Biochemist: The target is an ABM domain-containing protein from the Terrabacteria group, possibly just one domain of it: MPFMIRFDQGTVTVEQYHAINQGLEDAGQGNPVGREYHVGYIEDDGRLSVVDIWDSMENFETFGETLLPVLEAVGADAGEPRILPVDNIILGQ

The starting binder is a nanobody: QVQLVESGGGVVQTGDSLMLSCTVSGHISKHAVLGWFRQTPRKQREFVAAIMRRIGWKIYGNSVKGRFTVSRDNAKNMVYLRMNSLKPEDTAVYFCAVLQDPVGSIVSAAEYYYWGQGTQVTVSS

Folding the sequences together gives this model.
């Protein structure tokens, strides 16, 4: 069963977001197994928030083993994740 | 069944540090979240901190960020809360809790089914 993870409670800047993405790519996790969708979006106050769709908690936690050191190295505070069940996904054209 | 027992509470002075411990027994999902909440009279339980059991991801309430640290020792089935720079406002009963499935809100007390009995922390001016 897929689930959604929102990172919208942190203080990540756009520049930190790009540094995090580079750190993930350097560690071989730019396209992690089980992440079905990733959106980085800009809040009204300029902070960067993320919505991910994951196929399983197992795959997310495996990715988390890489993500946590990358966040620490960048000095980014992603805030609390909100982990929500997905009822439906409709793909665009 | 899951059983939780907190320890380490007491009376301290403003600016002091204190470490709380929680022993967790019974079956715990590998995906479980280990949480700390606190409660004062006439208020709902306030989220303090949580740690994802497997990967060690730490989540903090805004009022304790930078002062408190949550950690765990999976081999001993323990979760800890190190509280630094304590203020009178931190005076509360502190509860350890387990969330077996992190889907939902990690910071909401309503999502947690298993609770300890609580330990009192009192911070004097």
């Amino acid at each position: 069963m897929p689930f959604m993870i929102r990172f919208d409670q942190g203080t990540v800047t756009v520049e930190q977001y790009h540094a995090i993405n580079q750190g993930l790519e350097d560690a071989g996790q730019g396209n992690p197994v089980g992440r079905e969708y990733h959106v980085g979006y800009i809040e009204d106050d300029g902070r960067l928030s993320v919505v991910d769709i994951w196929d399983s908690m197992e795959n997310f936690e495996t990715f988390g083993e890489t993500l946590l050191p990358v966040l620490e190295a960048v000095g980014a505070d992603a805030g609390e994740p909100r982990i929500l069940p997905v009822d439906n996904i409709i793909l665009g054209q | 069944q899951v059983q939780l027992v907190e320890s380490g509470g007491g009376v301290v002075q403003t600016g002091d540090s204190l470490m709380l411990s929680c022993t967790v027994s019974g079956h715990i999902s590998k995906h479980a979240v280990l949480g700390w909440f606190r409660q004062t009279p006439r208020k709902q339980r306030e989220f303090v901190a949580a740690i994802m059991r497997r990967i060690g991801w730490k989540i903090y309430g805004n009022s304790v960020k930078g002062r408190f640290t949550v950690s765990r020792d999976n081999a001993k089935n323990m979760v800890y809360l190190r509280m630094n720079s304590l203020k009178p406002e931190d005076t509360a009963v502190y509860f350890c809790a387990v969330l077996q499935d992190p889907v939902g809100s990690i910071v909401s007390a309503a999502e947690y089914y298993y609770w300890g009995q609580g330990t009192q922390v009192t911070v004097s001016s």

Where do they meet?

Structural biologist: All structures and outcomes here are computed by a prediction model rather than measured. Numbering is sequential along each chain, not an antibody scheme. The target offers a helical surface, with acidic Glu58, Glu61 and Glu65 beside hydrophobic Leu67, Leu68 and Leu71, plus a loop and strand running from Asp77 to Pro85. The binder's CDR1 and CDR2 loops cover the helical part, while CDR3 lies mainly along the loop and strand. The starting design is our first incumbent, the best so far, on which new mutations are made.

Biochemist: What happens with R54K and G104T?

Structural biologist: Computed binding goes down sharply, with no reliable pose. In the incumbent, CDR2's Arg54 forms salt bridges with target Glu58, Glu61 and Glu65 and hydrogen-bonds to Thr62. CDR3's Gly104 makes a backbone hydrogen bond with target Ile83. Lysine may not reproduce arginine's spread of bonds, and threonine may crowd the backbone pairing.

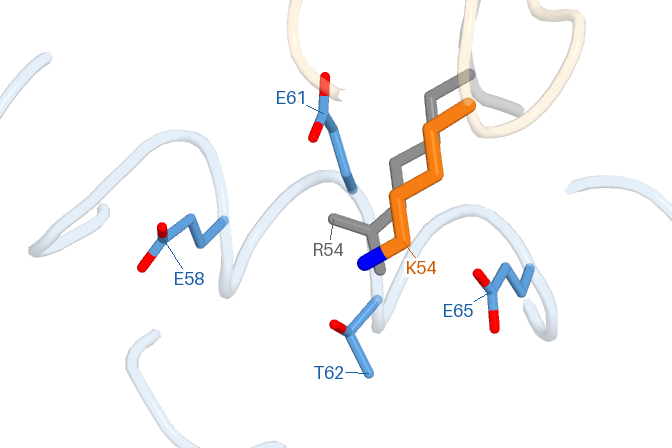
R54K, with the old side chain gray, the new one orange, and target Glu58, Glu61, Thr62 and Glu65 blue. These views use one predicted model apiece and draw its polar contacts as dashes; the text goes by what most predictions agree on, which may be fewer bonds.

Biochemist: How about I55N with G104Y?

Structural biologist: That design comes out far behind in the prediction and cannot be placed confidently. CDR2's Ile55 normally rests against target Glu61, Gly64 and Leu68. Polar asparagine probably suits that patch poorly, while tyrosine adds bulk where the two backbones meet.

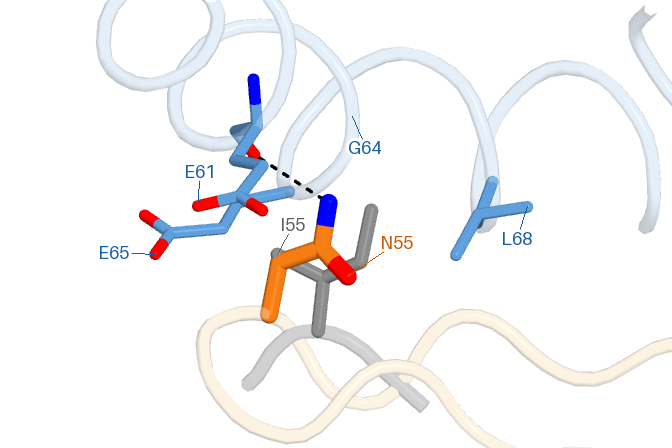
I55N beside target Glu61, Gly64, Glu65 and Leu68.

Biochemist: And K30R with M52E?

Structural biologist: Predicted binding falls steeply, leaving the pose uncertain. Binder Lys30 in CDR1 pairs with target Glu58, and binder Met52 in CDR2 leans on target Glu61. Arginine keeps the positive charge, but glutamate would put one acid beside another. Repulsion is plausible, though neither mutation is tested alone.

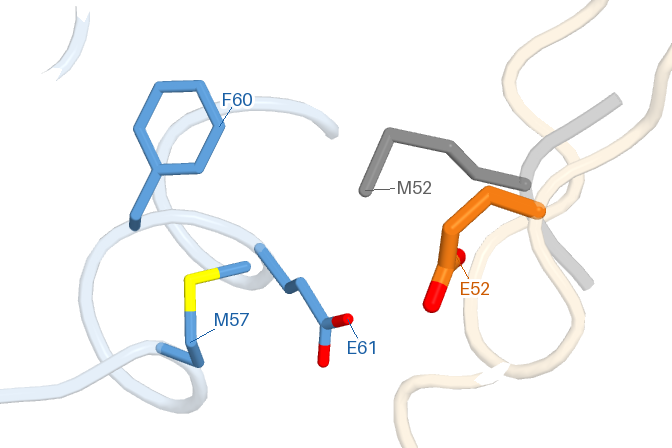
M52E with target Met57, Phe60 and Glu61.

Biochemist: What do K30W and P102V do?

Structural biologist: They put the design far behind in the prediction, without a trustworthy complex. Tryptophan cannot replace the lysine's salt bridge to target Glu58. In CDR3, Pro102 sits against target Met57, and losing its rigid ring could change the loop's shape.

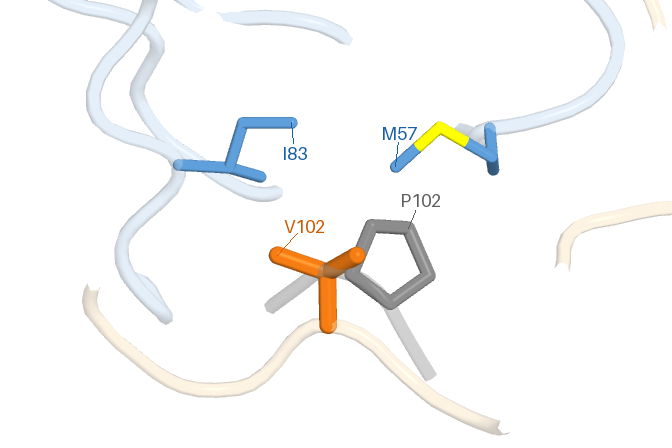
P102V, laid onto the incumbent's pose, near target Met57 and Ile83.

Biochemist: What about M52L and I55P, both in CDR2?

Structural biologist: Computed binding drops heavily, and no dependable pose emerges. Both original side chains touch target Glu61. Branched leucine may fit less easily than flexible methionine, and proline could distort the loop that reaches target Leu68.

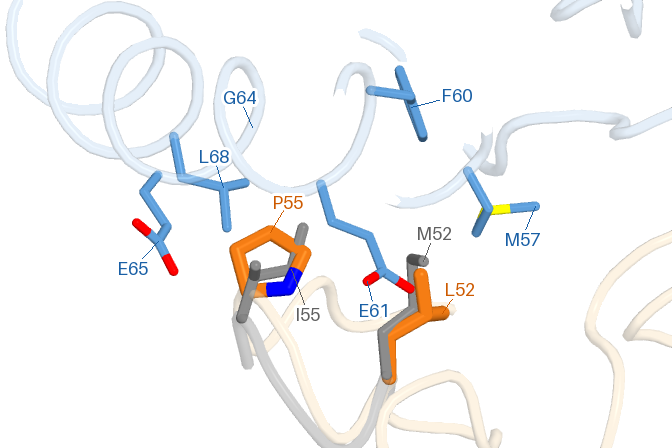
I55P and M52L with target Met57, Phe60, Glu61, Gly64 and Leu68.

Biochemist: How does I55Y with G104F fare?

Structural biologist: It trails far behind in the prediction, with its placement unresolved. Tyrosine may be too large for the isoleucine's spot against target Gly64. Phenylalanine could obstruct the close approach to target Ile83 that glycine, lacking a side chain, allows.

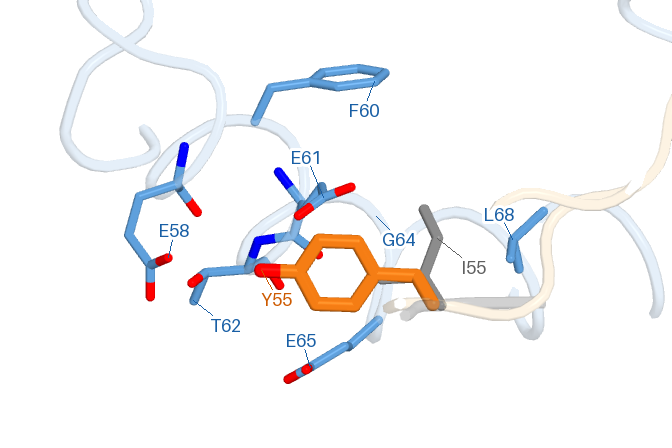
I55Y, superposed on the incumbent's pose, with target residues including Glu61, Gly64, Glu65 and Leu68.

Biochemist: And P102A with I106N, in CDR3?

Structural biologist: Computed binding goes down a long way, and the new contacts are too uncertain to read. Alanine offers target Met57 less surface than proline and may loosen the loop. Binder Ile106 only grazes target Pro81 and Ile83, but a polar replacement might still matter.

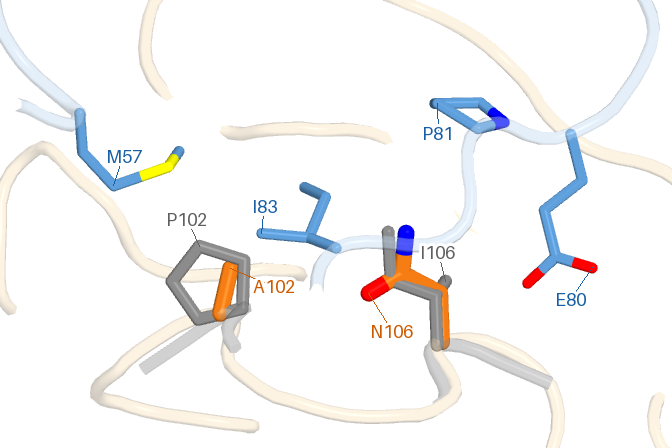
P102A and I106N near target Met57, Glu80, Pro81 and Ile83.

Biochemist: What comes of I55K and W57Y?

Structural biologist: The prediction puts them far behind, with no convincing pose. CDR2's Trp57 lies against target Phe7, Leu67, Leu68 and Leu71. Tyrosine would cover less of this hydrophobic patch, and lysine would bring a charge to its edge.

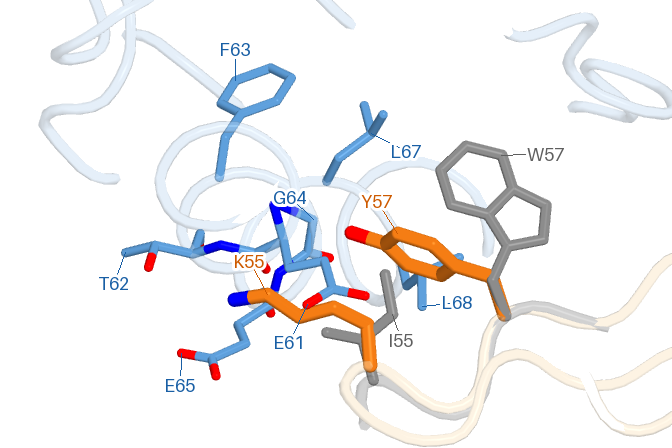
W57Y and I55K, laid onto the incumbent's pose, with target residues including Glu61, Gly64, Leu67 and Leu68.

Biochemist: How about L99K with I106F?

Structural biologist: This design comes out ahead in the prediction and becomes the incumbent, carrying both CDR3 mutations forward. Binder Phe106 rests on target Glu80, whereas isoleucine only skimmed the surface. Binder position 99 makes no consistent target contact before or after. The ring may supply better packing, but an indirect effect of Lys99 is possible. The gain comes despite binder Arg54 and Lys65 losing their respective salt bridges to target Glu61 and Asp77, and binder Val107 leaving target Glu80.

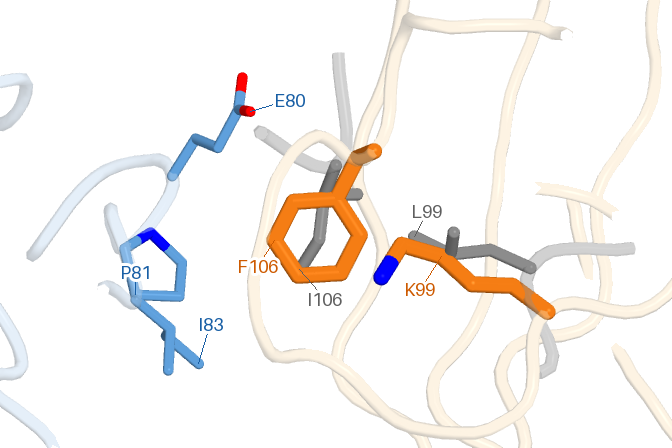
I106F and L99K with target Glu80, Pro81 and Ile83.

Biochemist: What happens with V103Y and F106A?

Structural biologist: Computed binding goes down sharply. Binder Tyr103 touches target Ile83, Leu84 and Pro85, just as valine does. Binder Ala106 makes a backbone hydrogen bond to target Glu80 but loses the ring's packing. Elsewhere, binder His31 and Met52 lose contacts with target Glu58 and Glu61, although Arg54 regains its bridge to the latter. Lost packing may contribute, but the contacts don't fully explain so large a drop.

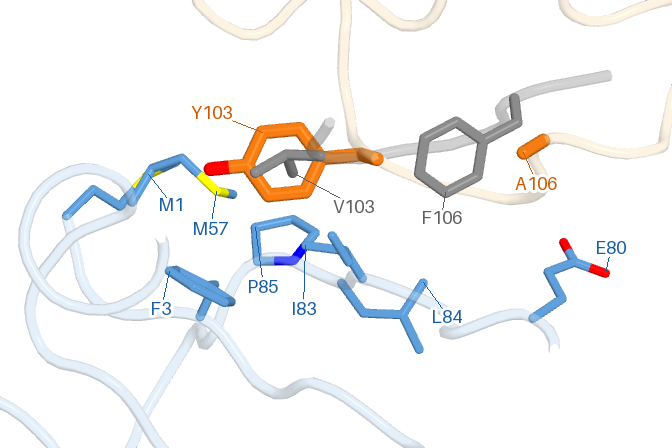
V103Y and F106A with target residues including Phe3, Glu80, Ile83, Leu84 and Pro85.

Biochemist: And R54M with W57I?

Structural biologist: That lands far behind in the prediction, with no credible placement. Methionine cannot keep the arginine's salt bridges to target Glu58 and Glu65. Isoleucine is probably too small to stand in for tryptophan, which in this incumbent spans target Phe7, Leu67, Leu68, Ala78 and Pro81.

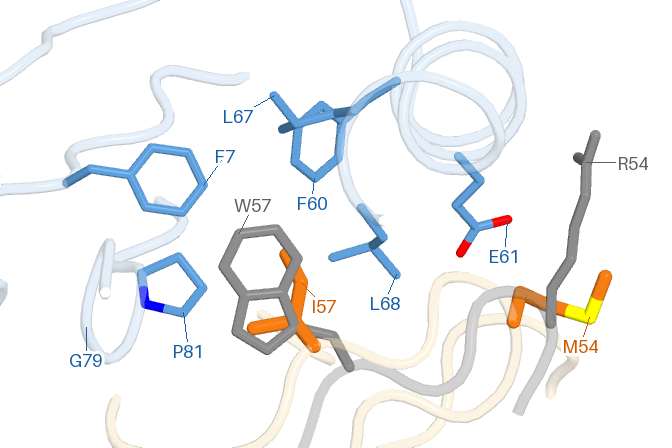
W57I and R54M with target residues including Phe7, Glu61, Leu67, Leu68 and Pro81.

Biochemist: What do F106M and A109S do?

Structural biologist: Computed binding is about level, so the incumbent stays. Binder Met106 gives up the packing on target Glu80 and just brushes Pro81, while binder position 109 has no lasting contact either way. Binder Pro102 and Val103 gain contacts with target Ile83 and Phe3, respectively, which may compensate.

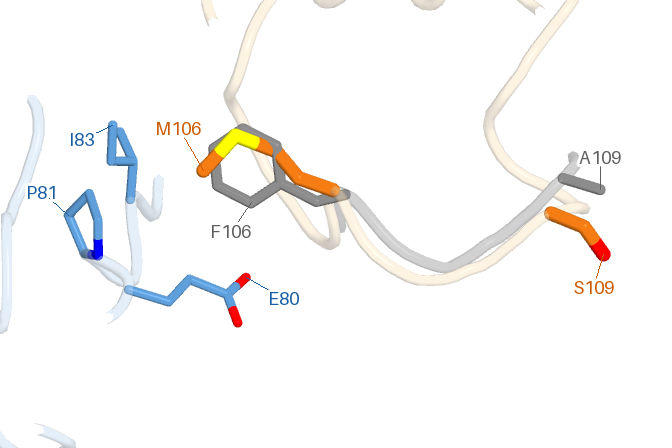
F106M and A109S with target Glu80, Pro81 and Ile83.

Biochemist: How does K30N with R54K compare?

Structural biologist: It comes out behind in the prediction. Binder Asn30 loses the salt bridge to target Glu58. Binder Lys54 still lies against target Glu61 but makes none of arginine's bonds to Glu58, Glu65 or Thr62, suggesting that charge alone is insufficient here. Framework residue Lys65 recovers its bridge to target Asp77, while the binder loses packing on target Met57 and Pro85.

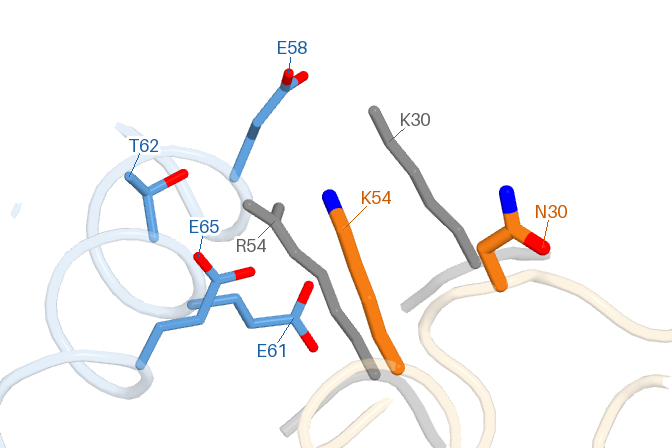
R54K and K30N beside target Glu58, Glu61, Thr62 and Glu65.

Biochemist: What about V103T and F106W?

Structural biologist: Computed binding goes up, and both mutations join L99K in the new incumbent. Binder Trp106 covers target Glu80 and Pro81 and adds a backbone hydrogen bond to Glu80. Binder Thr103, shaped much like valine, keeps target Ile83 and Pro85 and trades Leu84 for Phe3. Binder Trp57 gains a hydrogen bond to the backbone of target Gly79, and the salt bridges to target Glu61 and Asp77 return. The larger ring may seat CDR3 better, but the credit belongs to the pair.

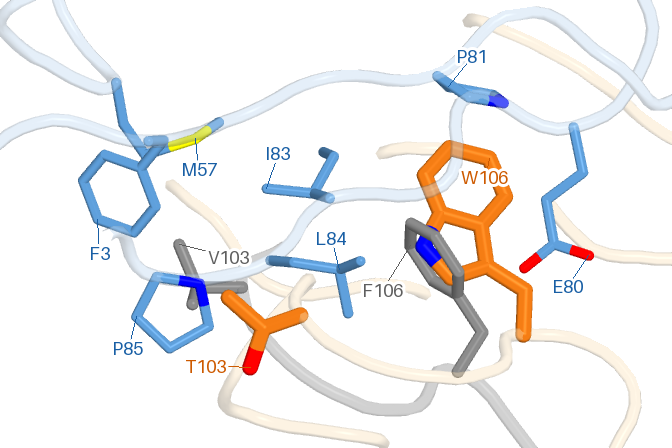
V103T and F106W with target residues including Phe3, Glu80, Pro81, Ile83 and Pro85.

Biochemist: And I55V with S105H?

Structural biologist: The design falls far behind in the prediction. Binder Val55 keeps target Gly64 and Leu68 but swaps Glu61 for Glu65. In CDR3, His105 presses against target Arg82, which serine hardly reaches. A shorter side chain on the helix or a ring beside arginine could be unfavorable, but these modest contact changes leave the size of the loss unexplained.

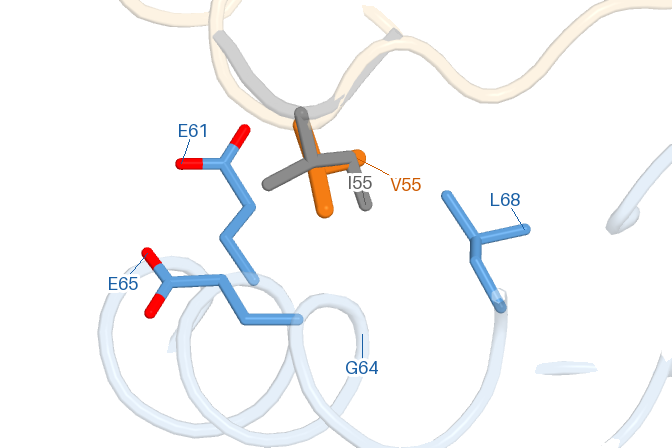
I55V beside target Glu61, Gly64, Glu65 and Leu68.

Biochemist: What comes of R54Q and S105K?

Structural biologist: Predicted binding goes down. Binder Gln54 stays against target Glu61 but, being neutral, loses the salt bridges to Glu58 and Glu61. Binder Lys105 contacts target Arg82, bringing two positive charges close together. Lost attraction and added repulsion could both contribute.

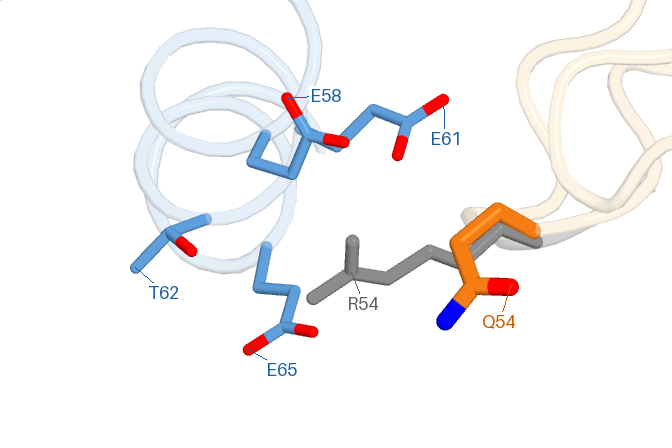
R54Q with target Glu58, Glu61, Thr62 and Glu65.

Biochemist: How about R54L with I55G?

Structural biologist: Computed binding drops steeply. Binder Leu54 forms no salt bridges and scarcely reaches target Glu61, while binder Gly55 gives up isoleucine's packing on the helix. Binder Trp57 also shifts its contacts from target Leu71 and Ala78 to Phe60, and binder His31 stops packing against target Glu61. The pair seems to disturb its neighbors' fit as well as its own.

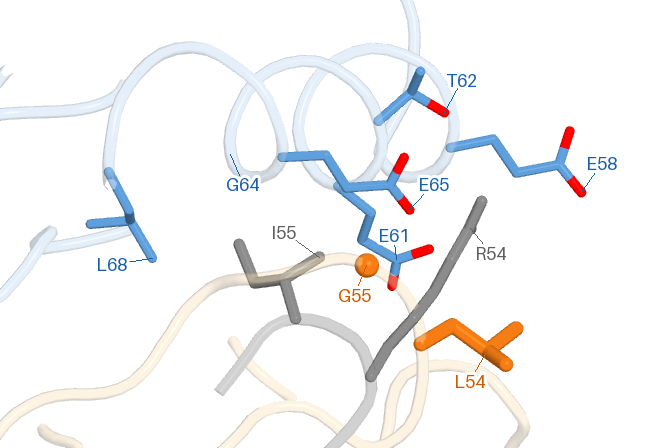
I55G and R54L with target residues including Glu58, Glu61, Gly64, Glu65 and Leu68.

Biochemist: What happens with I55L and G56L?

Structural biologist: The prediction is roughly a tie, and the incumbent remains. Binder Leu55 preserves the contacts with target Glu61, Gly64 and Leu68 and adds Glu65, as suits a hydrophobic residue of the same size. Binder Leu56, like the glycine it replaces, only grazes target Leu68.

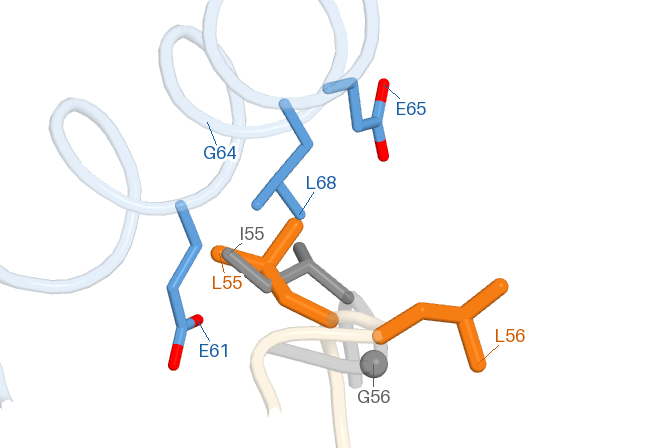
I55L and G56L beside target Glu61, Gly64, Glu65 and Leu68.

Biochemist: Which design is best overall?

Structural biologist: The one carrying L99K, V103T and I106W, all in CDR3, which comes out far ahead of the start in the prediction: QVQLVESGGGVVQTGDSLMLSCTVSGHISKHAVLGWFRQTPRKQREFVAAIMRRIGWKIYGNSVKGRFTVSRDNAKNMVYLRMNSLKPEDTAVYFCAVKQDPTGSWVSAAEYYYWGQGTQVTVSS

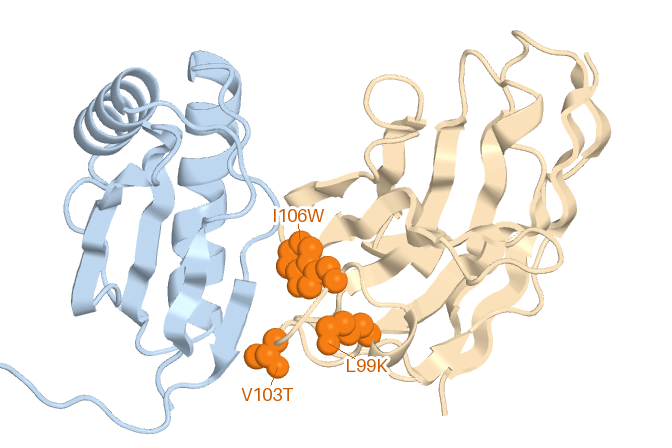
The whole final complex, with the target pale blue, the binder pale orange and the side chains that differ from the start as orange spheres.

Biochemist: So what does this target want from a binder?

Structural biologist: The mutations come in pairs, so preferences at single positions are inferences. Facing the target's acidic helix, the predictions favor binder Lys30 and Arg54 for salt bridges, with His31 and Met52 against target Glu61. For the adjoining hydrophobic surface, they favor isoleucine or leucine at binder position 55 and the broad ring of Trp57.

In CDR3, they favor Pro102 against target Met57, compact threonine or valine at 103, and Gly104 for backbone pairing with target Ile83. Binder position 106 does best with a large, mostly nonpolar side chain near target Glu80 and Pro81. Tryptophan features in the best design, though methionine keeps pace with phenylalanine in one pairing. Binder Lys99 is retained without a clear interface role.

The predictions argue against replacing the binder's Arg54, putting an acid at 52, shrinking Trp57, departing from a leucine-sized hydrophobic residue at 55, adding a side chain at 104, or placing bulk or positive charge at 105 beside target Arg82.